# Designing a minibinder against a DUF2019 domain-containing protein

The target was a DUF2019 domain-containing protein from Pseudomonadota.

Target sequence: MKFNNVAQAIQYFEKYSDIHGKATLEGNYKLANSSYKKIVSAKNYLLSMDEIDSLEVLLHSKSNSVINWAASYLLFSKNFSEISQEKLAEIANTSDIFGLAAETILSEWKLGNLSLEN

Starting binder sequence: MSKLEELREKVERALEIADYLEILRNIPTPFGGGYRDKGFLEAMIKLSLEQLEEVIEEAEEIYEEIAEELREQ

Folding the sequences together gives this model.
Amino acid sequence: MKFNNVAQAIQYFEKYSDIHGKATLEGNYKLANSSYKKIVSAKNYLLSMDEIDSLEVLLHSKSNSVINWAASYLLFSKNFSEISQEKLAEIANTSDIFGLAAETILSEWKLGNLSLEN
Amino acid sequence: MSKLEELREKVERALEIADYLEILRNIPTPFGGGYRDKGFLEAMIKLSLEQLEEVIEEAEEIYEEIAEELREQ
Repeated sequence: MKFNNVAQAIQYFEKYSDIHGKATLEGNYKLANSSYKKIVSAKNYLLSMDEIDSLEVLLHSKSNSVINWAASYLLFSKNFSEISQEKLAEIANTSDIFGLAAETILSEWKLGNLSLEN
Repeated sequence: MSKLEELREKVERALEIADYLEILRNIPTPFGGGYRDKGFLEAMIKLSLEQLEEVIEEAEEIYEEIAEELREQ
């Protein structure tokens, strides 16, 4: 998809990171796969505009899936890395797949295994 | 909380982890960004298996405590 501006890319990112979480819980692998590609597309646009920090607003989402996706990229932000780690640690305390995901993201970040290219 | 209730909670947690592993097996996309290729799946599966092993060990300990208490009666 071509994006016209940063705000559109953020809304697209939010929409499909929420859909990805729901599709995963439902076992809808086709929707989960297509949503994953759309999330990455929005992230790549934001990176190309030097606007990854604009994902910060999504750390306040009601959806733990949205928070996990946004925080995983914001870990690389000098401005928002610490708050993103705090949000992931908070989600890691939930007893669901999103808590496991948050715990895994934090563990892999600390090991140096994450990259913005993905 | 009684020993039997504690044991029941550990079994329920093990079943939750088994459900996570089933989801991971069927939907091989990351639950967040930043992962190289399939590194996300390997990391989440490894963590899930470590947690499952811990829960099983805890359940075994509770079982042994229950068995000891019953033998003392």

All structures and binding outcomes described here were predicted by computation, and none was measured.

## The binder's loop and its flanking helices

In round 1, the binder mutations F31A/L47R scored below the starting design. F31, in the loop, had rested against target T24, I97 and A101, while L47, in helix 2, had lain on target L100, E103 and T104. Losing two hydrophobic side chains may have been costly, but the variant could not be placed reliably, so its contacts were unknown.

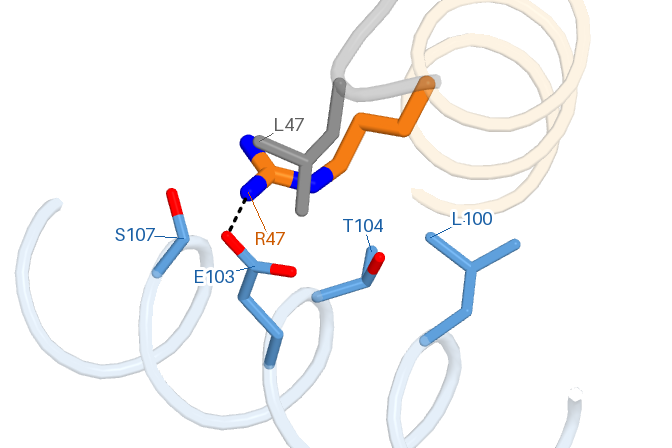
Binder L47R is shown near target L100, E103, T104 and S107, with the old side chain gray, the new one orange and target residues blue. Only one of the repeated predictions is pictured each time, with dashes for its possible hydrogen bonds; the description keeps to bonds found in a majority of the models.

Round 2 tried F31Y/L47F, and predicted binding was far weaker than for the start, which remained the running best. Again no dependable pose emerged. An added hydroxyl at position 31 or a bulky ring at 47 might have fitted poorly against the same target patches.

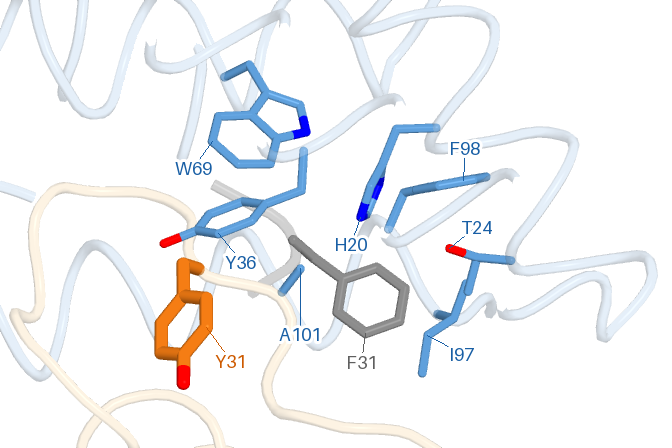
Binder F31Y is laid onto the earlier design's pose, near target H20, T24, I97 and A101.

With Y20F/P28D/Q51R, round 3 scored above the start and became the running best. In helix 1, F20 gave up the tyrosine's hydrogen bonds to the backbone of target S95 and D96 but still lay against D96 and I97. Binder D28 only grazed target N33. In helix 2, R51 turned a hydrogen bond with target E103 into a salt bridge. Charge pairing may have helped, though no mutation was tested alone.

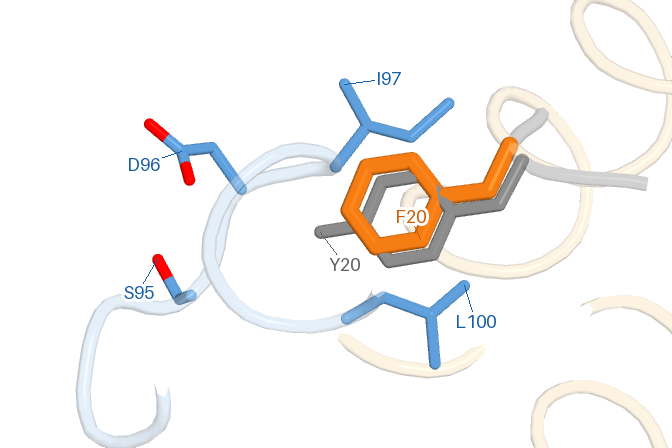
Binder Y20F is shown with target S95, D96, I97 and L100.

The loop mutations D28E/G34Q weakened predicted binding in round 4 and were dropped. E28 engaged target N33 more closely, but Q34 lost the backbone hydrogen bond that glycine had made with target S115, and binder T29 lost its bond to target H20. Glycine permits backbone angles that other residues resist, which this loop may have needed.

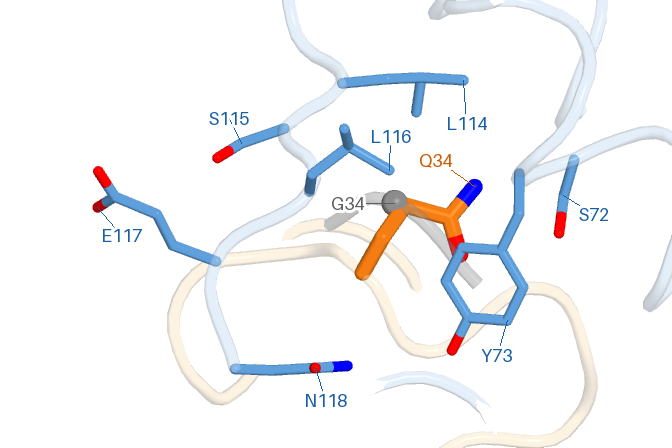
Binder G34Q is shown with target Y73, L114, S115, E117 and N118.

Round 5 introduced E16M/L47I, which scored above the running best and was carried forward. Where E16 had only brushed target S95, methionine reached from helix 1 across target D96, I97 and L100. A flexible nonpolar chain plausibly suited this patch better than a carboxylate near an aspartate. Binder I47 lay against target E103 and T104, whereas leucine had met L100 and E103.

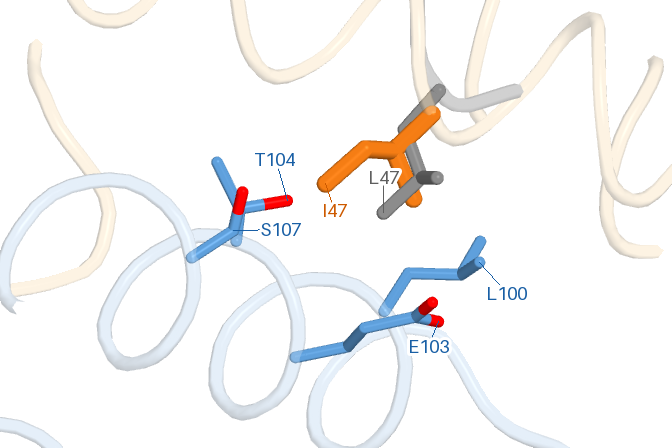
Binder L47I is shown with target L100, E103, T104 and S107.

## The edges of the interface

In round 6, E6L/K10F/R36A scored below the running best and was set aside. Binder positions 6 and 10 made no lasting target contact before or after, so their new hydrophobic groups added no interface. A36 lost the arginine's faint contact with target N118, and binder G34 lost a backbone hydrogen bond to that residue. A looser loop was one possible cause.

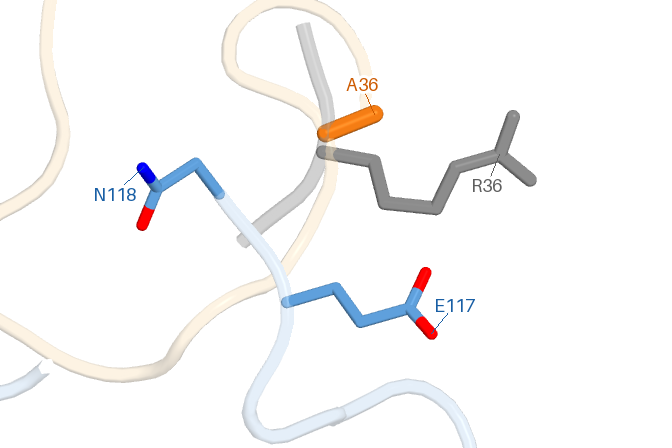
Binder R36A is shown with target E117 and N118.

Round 7 tested D28P/R51F; predicted binding was much weaker, and neither mutation was kept. The variant had no trustworthy pose. Phenylalanine could not reproduce the salt bridge from R51 to target E103, while proline restored the starting residue at a site that had only skimmed target N33. Their effects could not be separated.

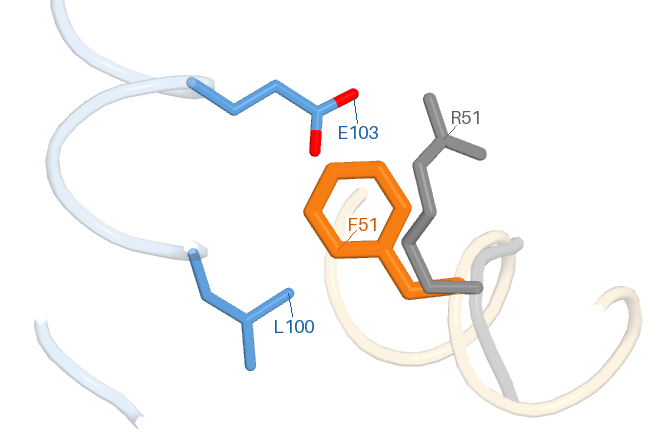
Binder R51F is laid onto the earlier design's pose, beside target L100 and E103.

## The loop and the end of helix 1

P30V/G33S, in round 8, scored far below the running best. P30 had leaned on target Y36 and made a backbone hydrogen bond to target H20, and the backbone of G33 had bonded to target S72. Valine and serine kept only glancing contacts. Since proline and glycine both strongly influence backbone shape, replacing them probably disturbed the loop's geometry.

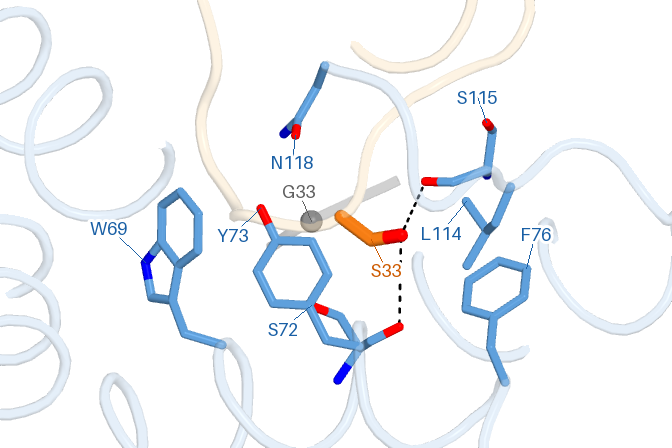
Binder G33S is shown with target W69, S72, Y73 and N118.

Round 9 combined N26Y/F31G, giving stronger predicted binding and a new running best. At the end of helix 1, Y26 settled against target Y29, which asparagine had scarcely reached, and its backbone bonded to target N33. G31 surrendered the phenylalanine's contacts with target H20 and T24. The binder also shifted, bringing its F20 onto target T24 and its I17 onto target L100. The ring at position 31 was thus dispensable in this setting, perhaps because helix 1 took over some of its work.

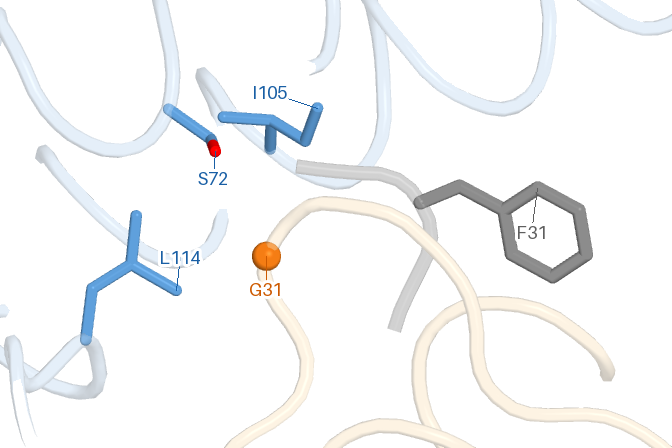
Binder F31G is shown near target S72, I105 and L114, with the old binder laid onto the new pose.

In round 10, M16E/Y26E/D28S scored below the running best and was discarded. E16 lost the methionine's close fit against target D96 and I97. E26 still met target Y29 but no longer bonded to N33, and S28 lost the aspartate's contacts with target H20 and Y36. The pose moved, and new loop contacts apparently did not make up for these losses.

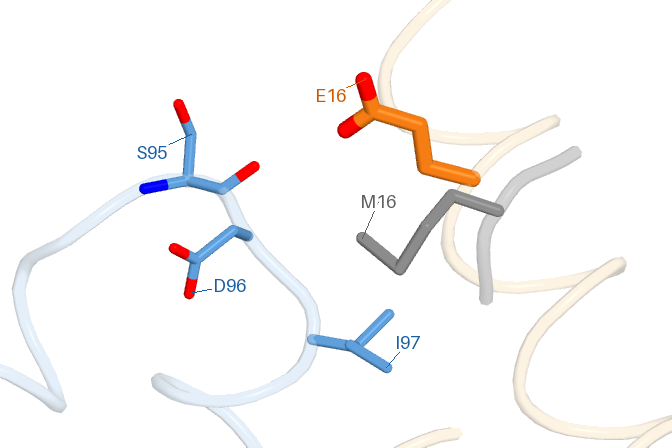
Binder M16E is shown with target S95, D96 and I97.

## The helical faces and neighboring loop residues

Round 11 brought R13E/D37R/M44H, which strengthened predicted binding and was retained. H44 occupied the methionine's place against target A101 and T104, position 37 stayed clear of the target, and E13 lost the arginine's hydrogen bond to the backbone of target S95. Elsewhere, binder R36 gained a bond to the backbone of target N113, while binder R51 lost its salt bridge. These mixed changes did not clearly explain the gain.

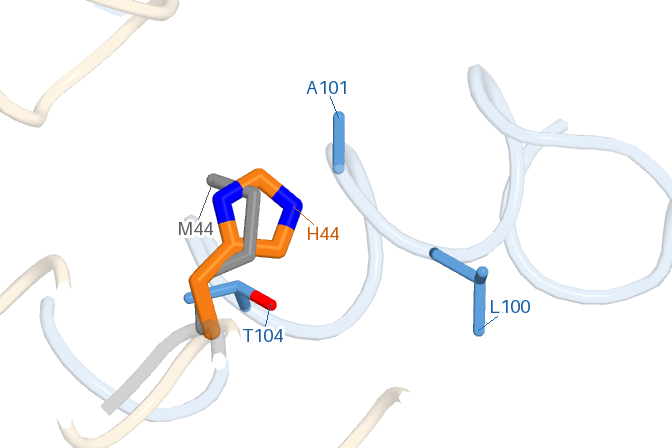
Binder M44H is shown with target L100, A101 and T104.

For I23L/F40N in round 12, predicted binding was weaker, and the running best stood. F40, in helix 2, had nestled among target T104, I105, E108 and L114; the small polar asparagine held none of them. L23 kept target T24 and G27 but lost Y29, and the pose shifted. Reduced nonpolar burial was a likely cost.

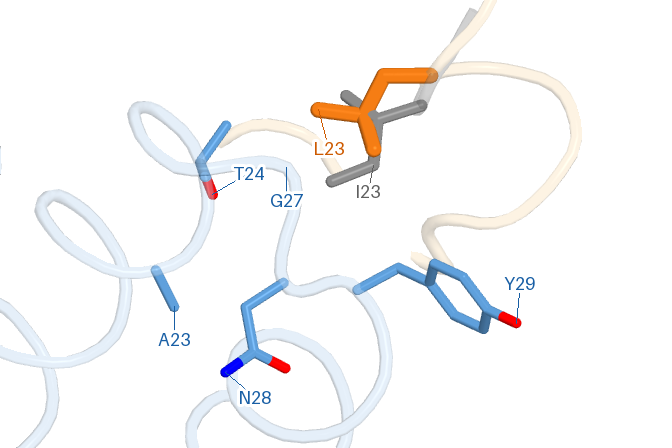
Binder I23L is shown with target T24, G27 and Y29.

Round 13, R36A/H44L, scored about level with the running best and was not adopted. A36 lost the arginine's hydrogen bonds to the backbone of target G112 and N113, while L44 kept target T104 and exchanged A101 for L100. Either those bonds mattered little or the leucine compensated for them.

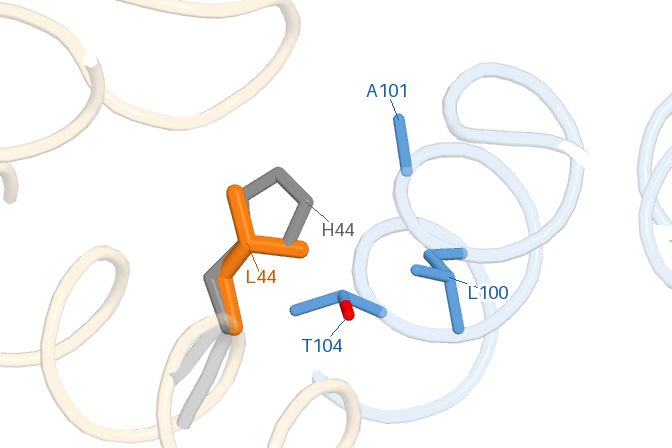
Binder H44L is shown with target L100, A101 and T104.

In round 14, D28M/G39N/F40S scored far below the running best. M28 preserved the contacts with target H20 and Y36 and added N33, and position 39 stayed at the fringe of target E108. S40, however, hardly reached the patch that phenylalanine had covered, and binder I23 lost target T24 and Y29. As in round 12, the missing ring was a plausible cause, though not an isolated one.

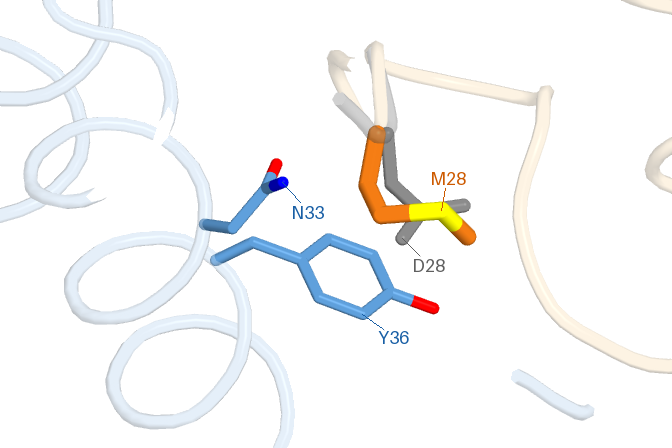
Binder D28M is shown with target N33 and Y36.

Round 15 tried M16K/I27K/F40L, which made predicted binding far weaker and was rejected. Neither lysine held the target, whereas M16 had covered target D96 and I97, and I27 had covered target T24 and Y29. L40 kept target E108 and L114 but lost T104 and I105, and the binder moved. Charged groups are costly to bury, which may explain why the lysines failed to replace nonpolar residues.

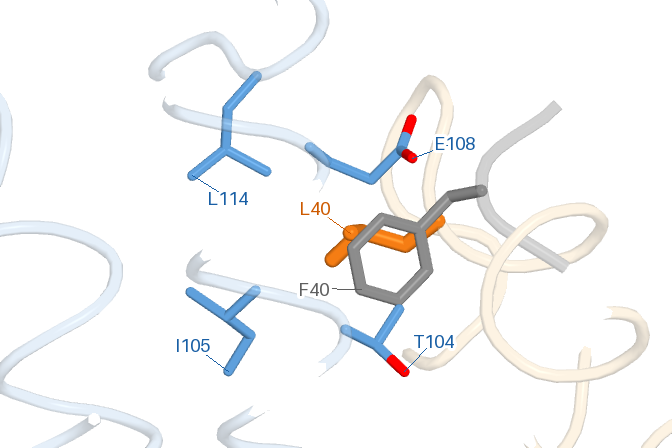
Binder F40L is shown with target T104, I105, E108 and L114.

E13V/A43K left predicted binding essentially unchanged in round 16 and was not kept. Position 13 remained in marginal contact with target S95. Where A43 had simply rested on target E108, lysine formed a salt bridge with it, bonded to target S107 and touched T104. The cost of desolvating and ordering a lysine may have offset these additions.

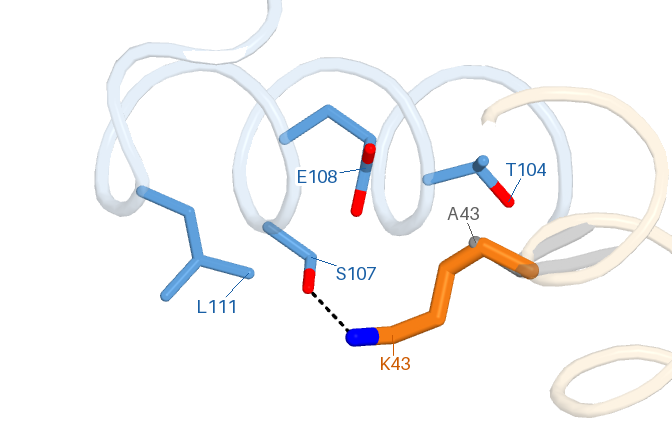
Binder A43K is shown with target T104, S107, E108 and L111.

Round 17 restored two starting residues through F20Y/R51Q and scored on a par with the running best, which stayed in place. Either ring at position 20 lay against target T24, I97 and L100, and either residue at 51 met target L100. With the salt bridge already absent, arginine apparently offered little over glutamine.

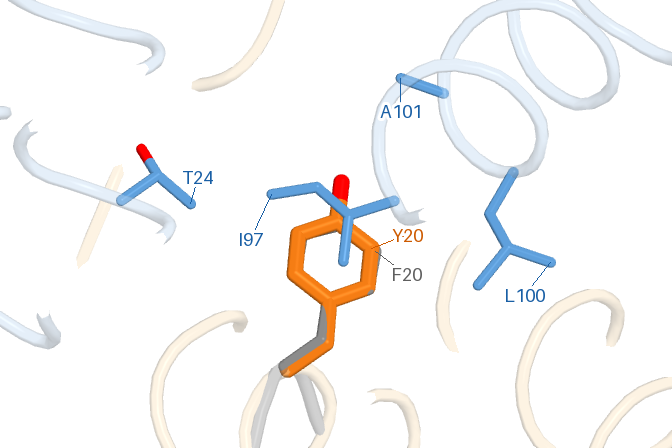
Binder F20Y is shown with target T24, I97, L100 and A101.

## The loop and the middle of helix 2

In round 18, R36T/S48M/R51S gave much weaker predicted binding than the running best. R36 had bonded to the backbone of target G112 and N113, R51 had rested on target L100, and S48 had just reached that leucine. The variant had no reliable pose to explain the drop. Because R36 and R51 had each been replaced without net loss before, crowding by M48 or the particular combination may have been responsible.

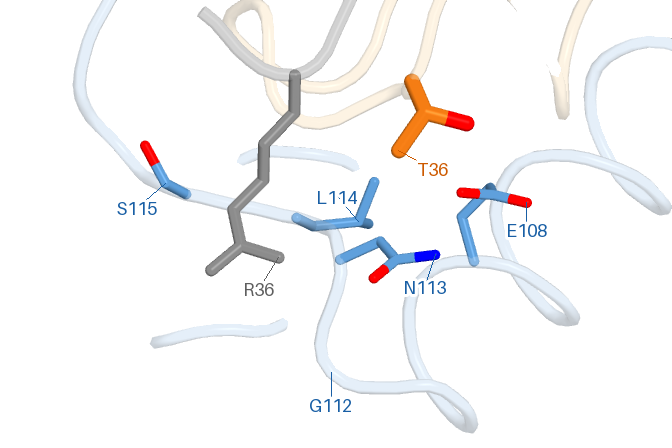
Binder R36T is shown with target E108, G112, N113 and L114.

Round 19 tested P30W/I47K, which scored far below the running best. P30 had fitted against target N68, W69 and I105. In a shifted pose, tryptophan lay instead against target H20, T24, I97, F98 and A101, and K47 added a salt bridge to target E103. Meanwhile binder I23, I27 and D28 lost contacts with target Y29, T24 and H20, respectively. The new interactions seemed to come at the expense of a better overall fit.

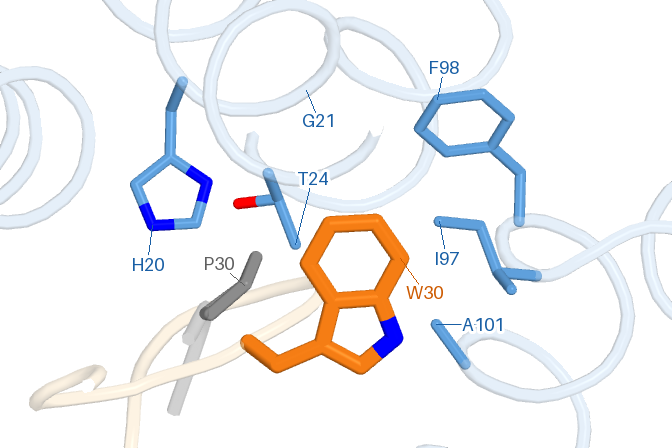
Binder P30W is shown near target H20, T24, I97, F98 and A101, with the old binder laid onto the new pose.

## The whole interface

The overall best was the design from round 11, which carried the mutations of rounds 3, 5, 9 and 11. It scored far above the start, and its interface was predicted with confidence.

Final binder sequence: MSKLEELREKVEEALMIADFLEILRYIDTPGGGGYRRKGFLEAHIKISLERLEEVIEEAEEIYEEIAEELREQ

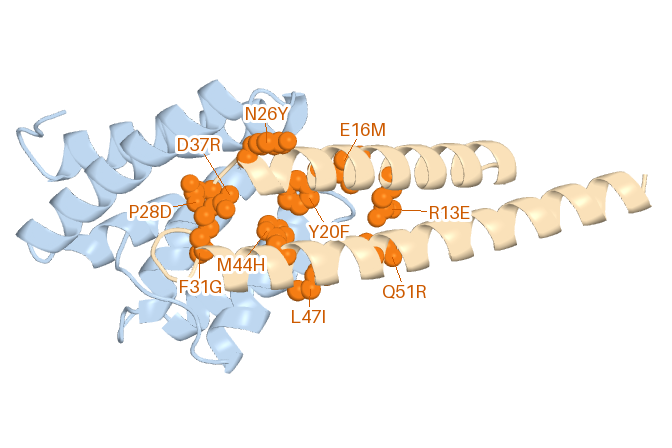
The final complex is shown with the target pale blue, the binder pale orange and the side chains that differ from the start as orange spheres.

The predictions favored a largely nonpolar face along helix 1 and into the loop: binder M16, I17 and an aromatic residue at 20 over target I97 and L100, then binder I23, Y26 and I27 around target T24 and Y29. In the loop they favored D28 beside target H20 and Y36, P30 against target W69 and I105, and glycines at 31, 33 and 34. On helix 2 they favored F40 against target T104, I105, E108 and L114, with histidine or leucine at 44 and isoleucine at 47 along target T104. Binder position 43 tolerated alanine or lysine, and position 51 arginine or glutamine.

The predictions disfavored designs with charged residues at binder positions 16, 26, 27 or 47, smaller side chains at 40, or replacements for P30, G33 or G34. Because mutations always came in groups, these preferences remained inferences, but together they suggested that preserving nonpolar packing and loop shape mattered more than adding salt bridges.